Substitutions at the interface of an antibody Fv with a DUF6881 protein

A leucine flanked by glycines marks the site studied here, on a loop of a DUF6881 domain-containing protein from Dyella. The binder is an antibody Fv, its heavy and light chains each numbered sequentially. All structures and effects on binding below are computed predictions, and none has been measured.

Target sequence: MEYIRVLWKGVGLGYPIEILLEIGPDGYQRRKVERFADGRVALASARFAEGDTRLDETPSPSLAEIDADPEFVAQRMTRMEFERAWNDGFLTRRATS

Starting Fv: VH: QVQLQESGPGLVKPSQTLSLSCTVSGGSVSSSDYVWSWIRQYPGKGLEWIGYIYNNRYTFYNPSLKSRITISQHTSENQFSLKLNSVTVADTAVYYCARSNYEDLPKGAFDIWGQGTMVTVSS VL: QSVLTQPPSASGSPGQSVTISCTGTSSSIFKPNYYSWYQHHPGKAPKLIISENSKRPSGVPDRFSGSKSGNTASLTVSGLQAEDEAEYYCSSFHPQKGFVFGGGTKLTVL

Backbone model:
């Protein structure tokens, strides 16, 4: 499992400003956390997806490929950091539903 | 049912600030369901999106114009406005206000447009 | 350099069908997925005729249809009528540029 934090620079409403990815050994996304400029958080996994937040159906680009694009800043994150963000997003989703 | 109408001066001198208002009828400019945009049409060049405001707080501007644009919401008048600083002849266009649905972003579209107002920049 | 490229003109005779293309630029990370189409008669406001690639708003005749294949959206106008003579613009939402429009296609009904 690989965990990546992606910042998407200069985007408007409807696009996430921060994307957290859990990527399997096969290169496919397993879980995704998207955070938006207005504070909304959306989650996706194989079991559910919120709004338009979806797991990609193609293999994820590498961290290096993402970070090479001037639109993004990509960095490695730990599993523990990802799980914290996932659980915080999950609790916020239930509180706001 | 919902209608949008642009208002403002038809003639502006170079280097001045263009100020336009859009009046919302049959609905509320303060609704969190909608995003309010300005769009312009150049003579012979087609349409250009200028920017939007959402929920009296979140603005997003076309990067090519960003340094010159201010879009504001005026709840008491049920209006939203455009200010475009330091105009030149290149800013001569028909200006439209338009509405889109917040929940349809980013795949949404402008479902309601104003009639448009012609603005000429000339000395 | 427009992000969305349309032919500058198209034509057809009454009762025929015409298809107008709109080709978008994509990157390795961003690929435009949703296109809309507007009809614009001179002196009037643009009118939304297709959203989300293929959805017709209420009141738009079913002779207008939209589709997408790869990075190319298509508007088809079947059963051409004189009032269909107008400019047609495609549009999409770019993450950083916001709403973007094609250069427009002038449809002439012969």
């Amino acid at each position: 499992m690989e965990y990546i934090r992606v910042l998407w620079k200069g985007v408007g409403l409807g696009y996430p400003i921060e994307i957290l990815l859990e990527i399997g050994p096969d290169g496919y996304q397993r879980r995704k956390v998207e955070r938006f400029a207005d504070g909304r958080v959306a989650l996706a996994s194989a079991r559910f997806a919120e709004g338009d937040t979806r797991l990609d159906e193609t293999p994820s680009p590498s961290l290096a490929e993402i970070d090479a694009d001037p639109e993004f800043v990509a960095q490695r994150m730990t599993r523990m950091e990802f799980e914290r963000a996932w659980n915080d997003g999950f609790l916020t989703r239930r509180a706001t539903s | 049912q919902v209608q949008l109408q642009e208002s403002g001066p038809g003639l502006v001198k170079p280097s001045q600030t263009l100020s336009l208002s859009c009046t919302v009828s049959g609905g509320s400019v303060s609704s969190s369901d909608y995003v309010w945009s300005w769009i312009r049409q150049y003579p012979g060049k087609g349409l250009e999106w200028i920017g939007y405001i959402y929920n009296n707080r979140y603005t997003f501007y076309n990067p090519s114009l960003k340094s010159r644009i201010t879009i504001s919401q005026h709840t008491s008048e049920n209006q939203f406005s455009l200010k475009l600083n330091s105009v030149t002849v290149a800013d001569t266009a028909v200006y439209y206000c338009a509405r889109s649905n917040y929940e349809d972003l980013p795949k949404g579209a402008f479902d309601i447009w104003g009639q448009g107002t012609m603005v000429t920049v000339s000395s | 350099q427009s992000v969305l490229t349309q032919p500058p003109s198209a034509s057809g005779s009454p009762g025929q069908s015409v298809t107008i293309s709109c080709t978008g630029t994509s990157s390795s990370i961003f690929k435009p997925n949703y296109y809309s189409w507007y009809q614009h008669h001179p002196g009037k406001a643009p009118k939304l005729i297709i959203s989300e690639n293929s959805k017709r708003p209420s009141g738009v005749p079913d002779r207008f249809s939209g589709s997408k294949s790869g990075n190319t959206a298509s508007l088809t106008v079947s059963g051409l009528q004189a009032e269909d003579e107008a400019e047609y613009y495609c549009s999409s939402f770019h993450p950083q540029k916001g709403f973007v429009f094609g250069g427009g296609t002038k449809l002439t009904v012969l």

That leucine, target L13, lies against heavy Y52, Y54 and L105, while the light chain meets target W8 and Y15. Target D38 and D52 supply acidic partners for the heavy chain. Each design is built on the best so far, called the reference, and compared with it. Binder residues are marked heavy or light; unmarked residues belong to the target.

The first design combines Y to Q at heavy position 52 with Q to L at light position 96. The tyrosine packs on L13 and hydrogen-bonds to its backbone; the glutamine bonds to the K9 backbone and touches V11 and E71. This binder is predicted to underperform the reference by far, and its placement is uncertain. Losing a ring on one chain and a polar amide on the other could each be costly.

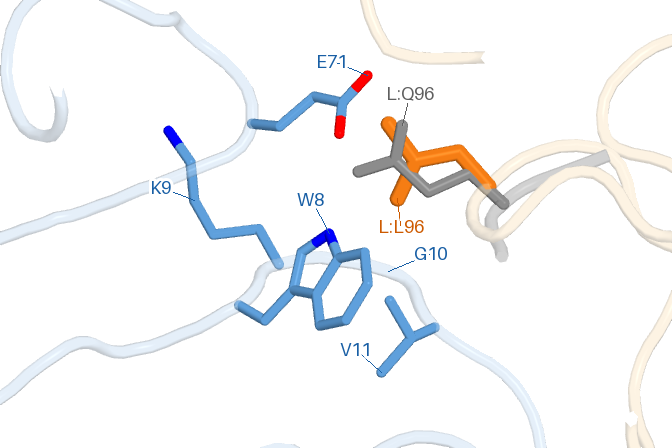
Light Q96L laid onto the earlier pose near target K9, V11 and E71, with the old side chain gray, the new one orange and target residues blue. These views use one predicted model apiece and draw its polar contacts as dashes; the text goes by what most predictions agree on, which may be fewer bonds.

The next design changes Y to S at heavy position 102, which hydrogen-bonds to D38, and L to M at heavy position 105, which packs on L13. It is expected to bind much more weakly than the reference. No reliable pose emerges. Serine is probably too short to reach D38, although the methionine may also contribute.

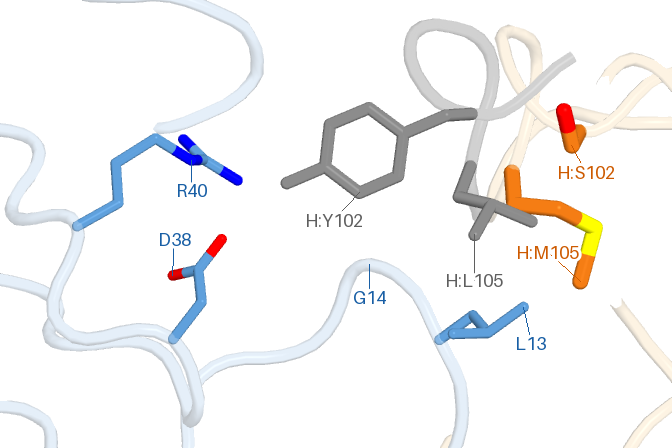
Heavy L105M and Y102S with target L13, G14, D38 and R40.

Y to R at heavy position 54, another neighbour of L13, is paired with P to F at light position 95, which packs on W8 and Y15 and shares a backbone hydrogen bond with G12. Modelled binding deteriorates sharply, leaving the complex poorly defined. A charge beside the leucine or a bulky ring in the proline's place could be responsible.

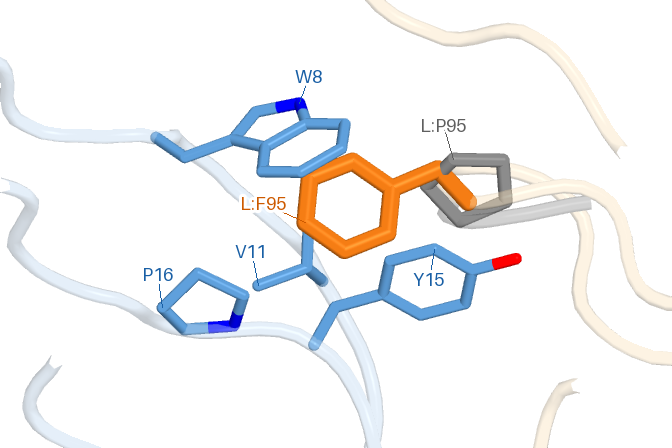
Light P95F laid onto the earlier pose beside target W8, V11, Y15 and P16.

Another design makes L to Y at heavy position 105, F to L at light position 93 and P to W at light position 95. The old residues touch L13, Y15, and both W8 and Y15, respectively. Its predicted grip is looser than before, with no dependable geometry. The larger aromatics may crowd the target loop, but no substitution can be singled out.

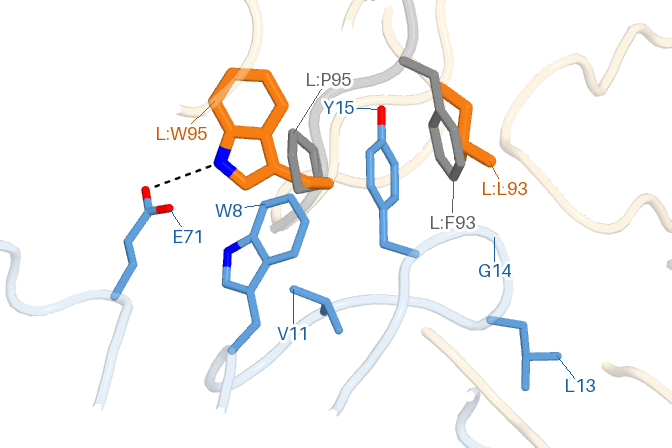
Light P95W and F93L with target W8, V11, L13 and Y15.

Y to V at heavy position 58 replaces a ring that packs on D38. Computed affinity decreases relative to the reference, and the binder cannot be placed with confidence. A short, branched side chain plausibly fails to span the distance to D38.

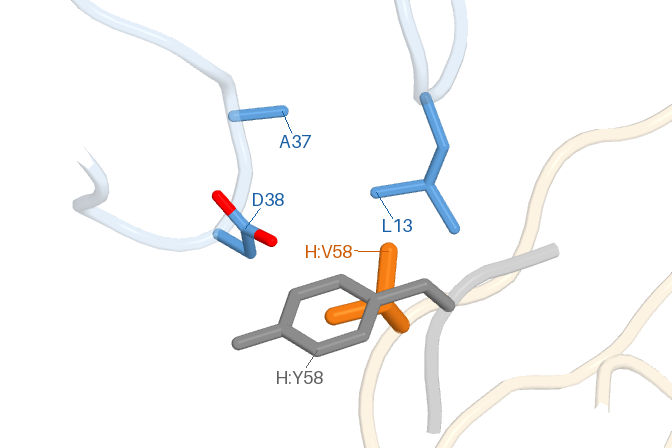
Heavy Y58V with target L13, A37 and D38.

P to E at light position 95 alters the residue lying on W8 and Y15 and bonded to the G12 backbone. This design is predicted to outperform the reference and replaces it. Glutamate keeps the aromatic contacts and adds V11, though it loses the G12 bond and approaches the like charge of E71. Elsewhere, light S28 meets W8, light F30 meets V6 and heavy K107 packs on D52, so the gain may come from a resettling of the wider interface.

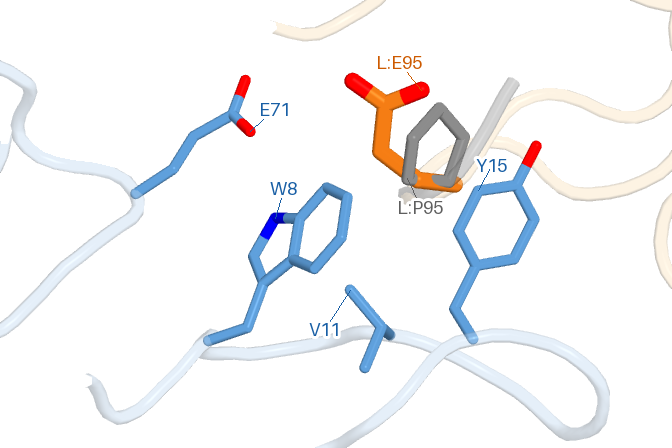
Light P95E with target W8, V11, Y15 and E71.

F to I at heavy position 60 removes a ring that began against V11 and G12. The binder is expected to bind far more weakly than the reference, and has no well-defined pose. Glycine leaves the backbone exposed, and a flat ring probably covers it better than a branched chain does.

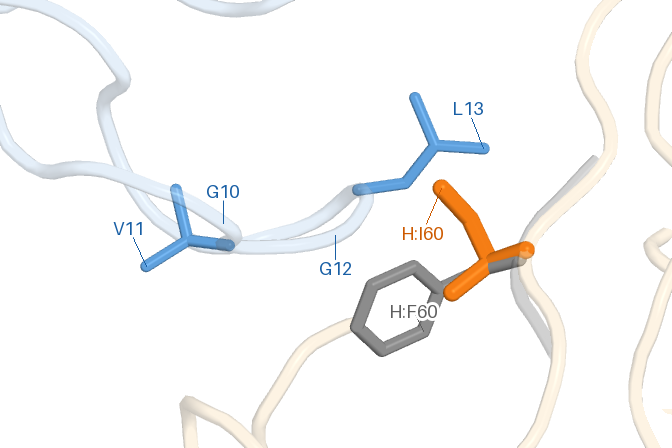
Heavy F60I laid onto the earlier pose near target G10, V11, G12 and L13.

Y to H at heavy position 102 accompanies I to W at light position 29. The tyrosine touches L13 and hydrogen-bonds to D38, while the isoleucine packs on I66 and F72. Predicted binding deteriorates greatly and the arrangement becomes uncertain. Histidine may fall short of D38, or tryptophan may overfill the hydrophobic patch.

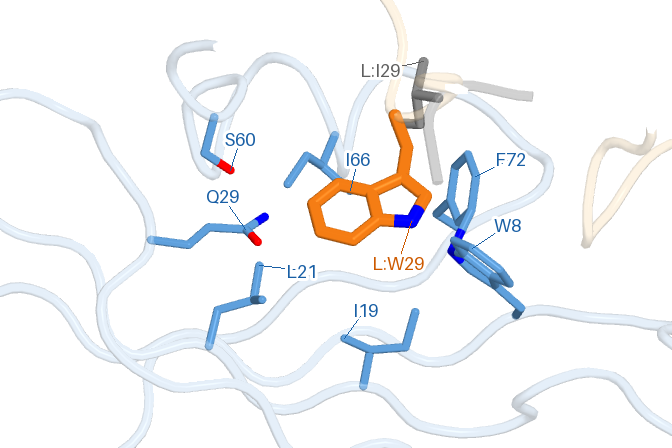
Light I29W with target W8, I19, I66 and F72.

F to L at light position 93 is now made alone, at a residue that packs on Y15 and bonds to it through the backbone. The modelled grip is tighter than before, and this design becomes the reference. Leucine preserves both interactions. Heavy L105 gains G14, and light E95 leaves E71 and V11, while heavy K107 packs less on D52. A smaller side chain may let the neighbouring loops settle more favorably.

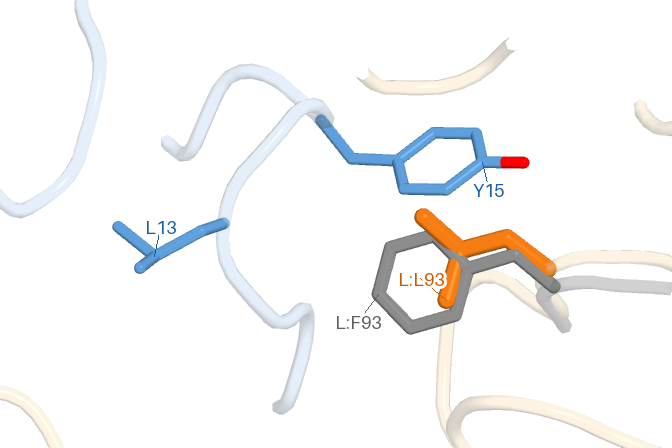
Light F93L with target L13 and Y15.

S to T at heavy position 100 and F to L at heavy position 110 concern residues with no steady target contact. Predicted affinity increases, and both substitutions are carried forward. Neither new residue engages the target, but light K31 gains a salt bridge to D52 and light Q96 packs on V11, although heavy K107 nears the like charge of R54. The effect is presumably indirect, perhaps through the seating of the heavy CDR3 loop.

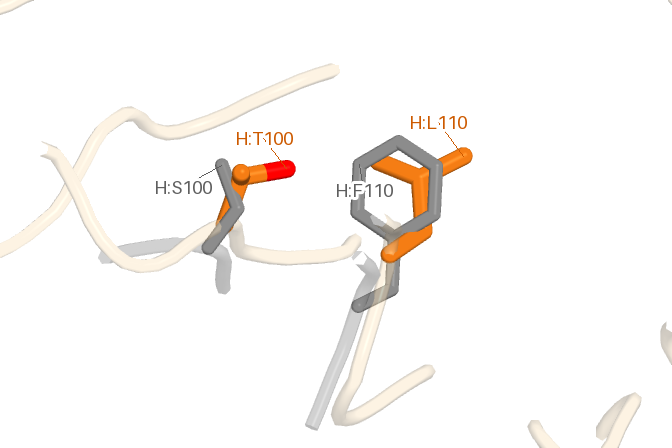
Heavy S100T and F110L, with no target residue close enough to be drawn.

Y to P at heavy position 54 changes one of the tyrosines packed on L13. This design is predicted to fall far below the reference. Proline still touches L13, yet heavy Y58 loses D38 and heavy Y102 loses a hydrogen bond to R40. Removing the ring or constraining the backbone may disturb the surrounding residues.

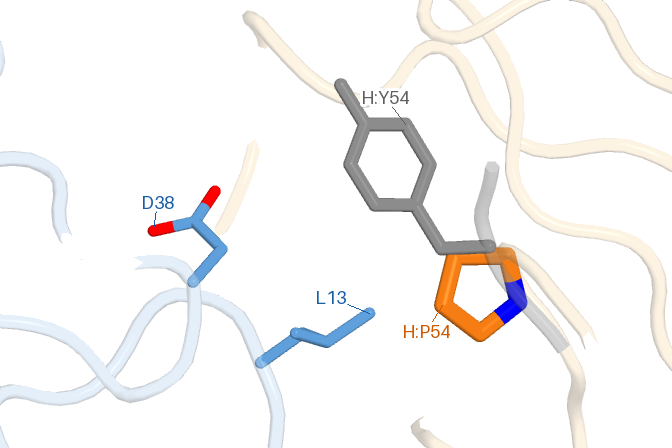
Heavy Y54P with target L13 and D38.

The following design combines Y to H at heavy position 54, Y to V at heavy position 58 and K to I at light position 31. Both tyrosines touch L13, and heavy Y58 also D38. The lysine packs on W8, Y15 and P16, forms salt bridges with E34 and D52, and bonds to the D52 backbone. Binding is expected to be much weaker, and no trustworthy pose results. Isoleucine cannot replace those polar interactions, but the valine was already unfavorable alone, so the cause may be shared.

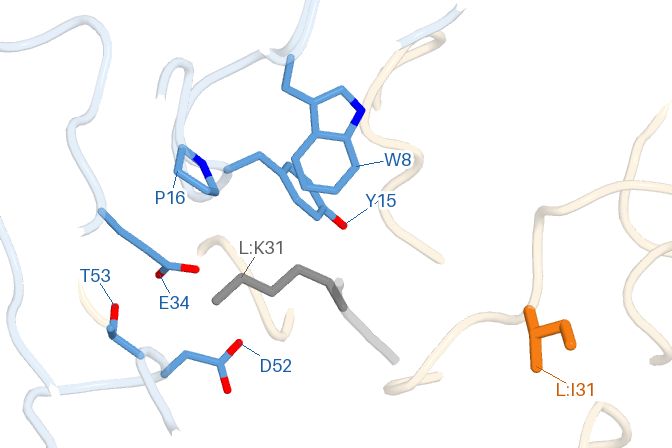
Light K31I laid onto the earlier pose among target W8, Y15, P16, E34 and D52.

K to R at heavy position 107 comes with E to P at light position 95 and Q to N at light position 96. The lysine pairs with D52 near R54. The glutamate touches W8 and Y15 and by now bonds to G12, while the glutamine contacts K9, V11 and E71. Computed binding improves, making this the reference. Arginine both packs on and pairs with D52, which light K31 no longer bridges. The restored proline keeps the glutamate's contacts, and asparagine bonds to the backbones of K9 and G10. Either the added bond or the arginine's packing could help, but they are not tested separately.

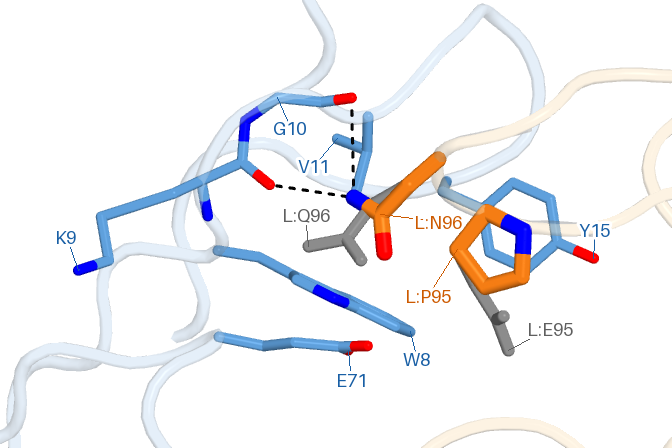
Light E95P and Q96N with target W8, K9, G10, V11, Y15 and E71.

Y to H at heavy position 58 alters the ring touching L13 and D38. The predicted grip is no tighter or looser than before, and the tyrosine stays. Histidine retains D38 but not L13. Together with the earlier valine, this suggests that a flat ring reaching D38 is sufficient.

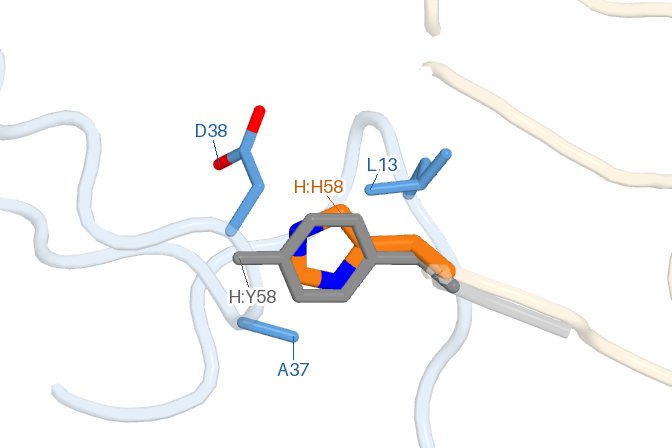
Heavy Y58H with target L13, A37 and D38.

L to V at light position 93 shortens the residue against Y15. Modelled affinity matches the reference, which is retained. Valine keeps the packing and the backbone hydrogen bond, although heavy P106 loses Y15. Since that bond needs no particular side chain, a compact aliphatic residue appears to be enough.

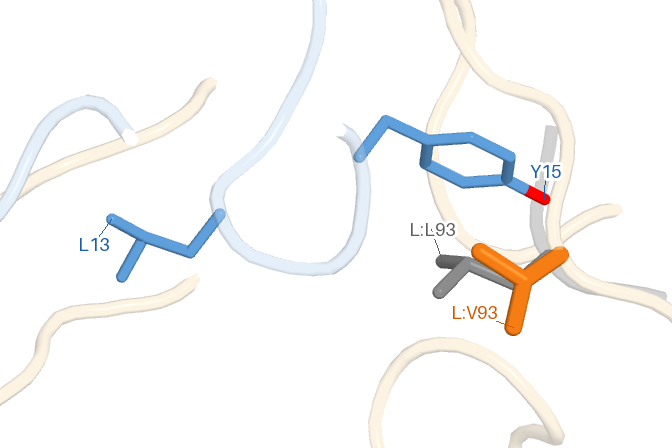
Light L93V with target L13 and Y15.

Y to S at heavy position 52 and L to I at heavy position 105, both against L13, are combined with F to H at light position 30, which packs on V6, W8, I19, I66 and F72. This binder is predicted to perform far worse than the reference. The pose shifts: serine only grazes L13, histidine only brushes Y15, and heavy Y54 leaves L13. Isoleucine keeps L13 and G14, so the loss of the tyrosine and phenylalanine is the likelier cause.

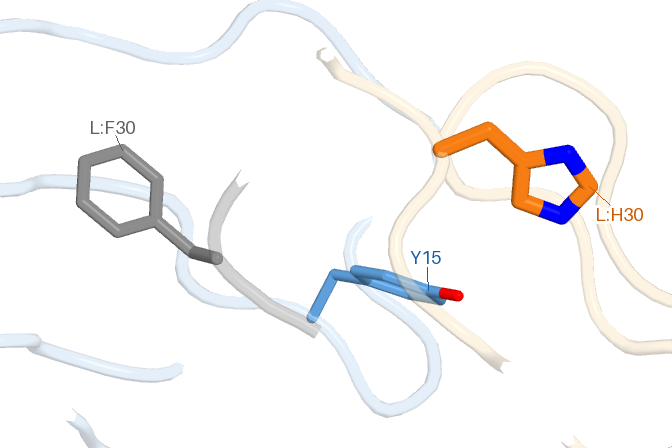
Light F30H near target Y15, with the old binder laid onto the new pose.

F to H at light position 30 recurs, with R to L at heavy position 107 and S to K at light position 28. The old residues meet the hydrophobic patch, D52 and W8, respectively. Binding is expected to be far weaker. Histidine keeps only W8, leucine scarcely reaches D52, and lysine finds no stable partner, while light K31 loses W8 and Y15. A polar ring probably suits the patch poorly, though it is never tested alone.

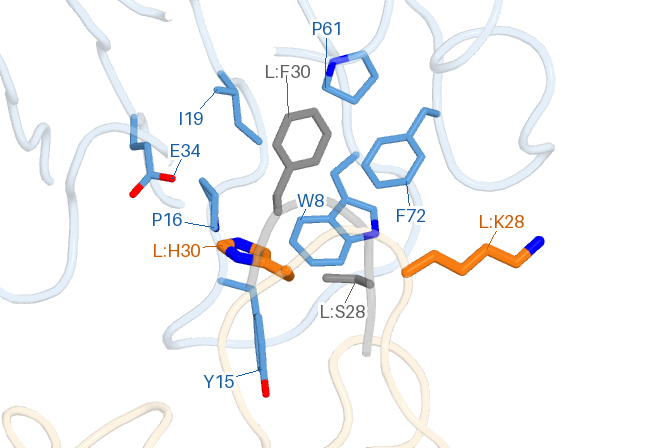
Light F30H and S28K with target W8, Y15, I19, E34 and F72.

R to F at heavy position 107 replaces the side chain that packs on and pairs with D52. Predicted binding remains comparable, and the arginine is kept. Phenylalanine still packs on D52, and light K31 regains its salt bridge there, which may compensate for the missing charge.

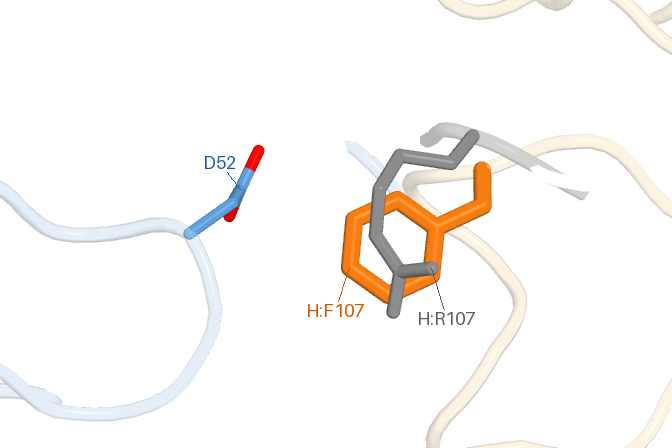
Heavy R107F with target D52.

The best design overall therefore carries heavy S100T, K107R and F110L with light F93L and Q96N, light position 95 having returned to proline. It is predicted to bind far better than the starting Fv, with a confidently modelled interface.

Final Fv: VH: QVQLQESGPGLVKPSQTLSLSCTVSGGSVSSSDYVWSWIRQYPGKGLEWIGYIYNNRYTFYNPSLKSRITISQHTSENQFSLKLNSVTVADTAVYYCARTNYEDLPRGALDIWGQGTMVTVSS VL: QSVLTQPPSASGSPGQSVTISCTGTSSSIFKPNYYSWYQHHPGKAPKLIISENSKRPSGVPDRFSGSKSGNTASLTVSGLQAEDEAEYYCSSLHPNKGFVFGGGTKLTVL

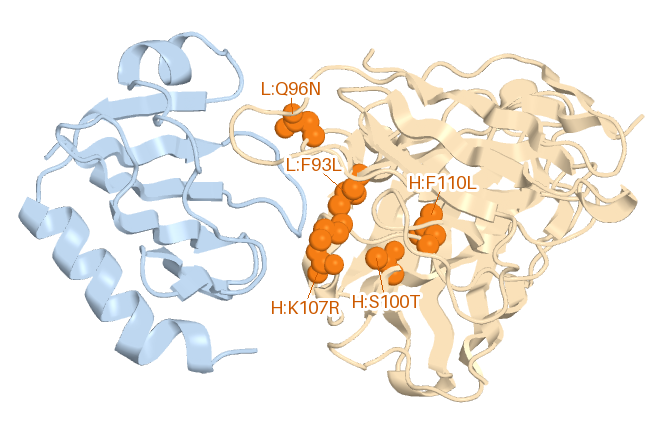
The whole final complex, with the target pale blue, the binder pale orange and side chains that differ from the start as orange spheres.

The predictions favor a binder that surrounds the target loop with rings: tyrosines at heavy 52 and 54 against L13, supported by heavy L105, and phenylalanine at heavy 60 over G10 to G12. Beside D38 they favor tyrosine or histidine at heavy 58, and tyrosine at heavy 102, which also reaches R40. On the light chain, they favor hydrophobic I29 and F30 on the patch around I66 and F72, leucine or valine at 93 against Y15, proline or glutamate at 95, and an amide at 96 for the loop backbone. The acidic E34 and D52 appear to want a positive partner, with light K31 serving E34 and either it or heavy 107 serving D52.

The clearest substitutions to avoid, each unfavorable alone in the models, are proline at heavy 54, valine at heavy 58 and isoleucine at heavy 60. Large aromatics at light 95, histidine at light 30 and replacements of heavy Y52, heavy Y102 or light K31 are also disfavored, but only on the evidence of combined substitutions.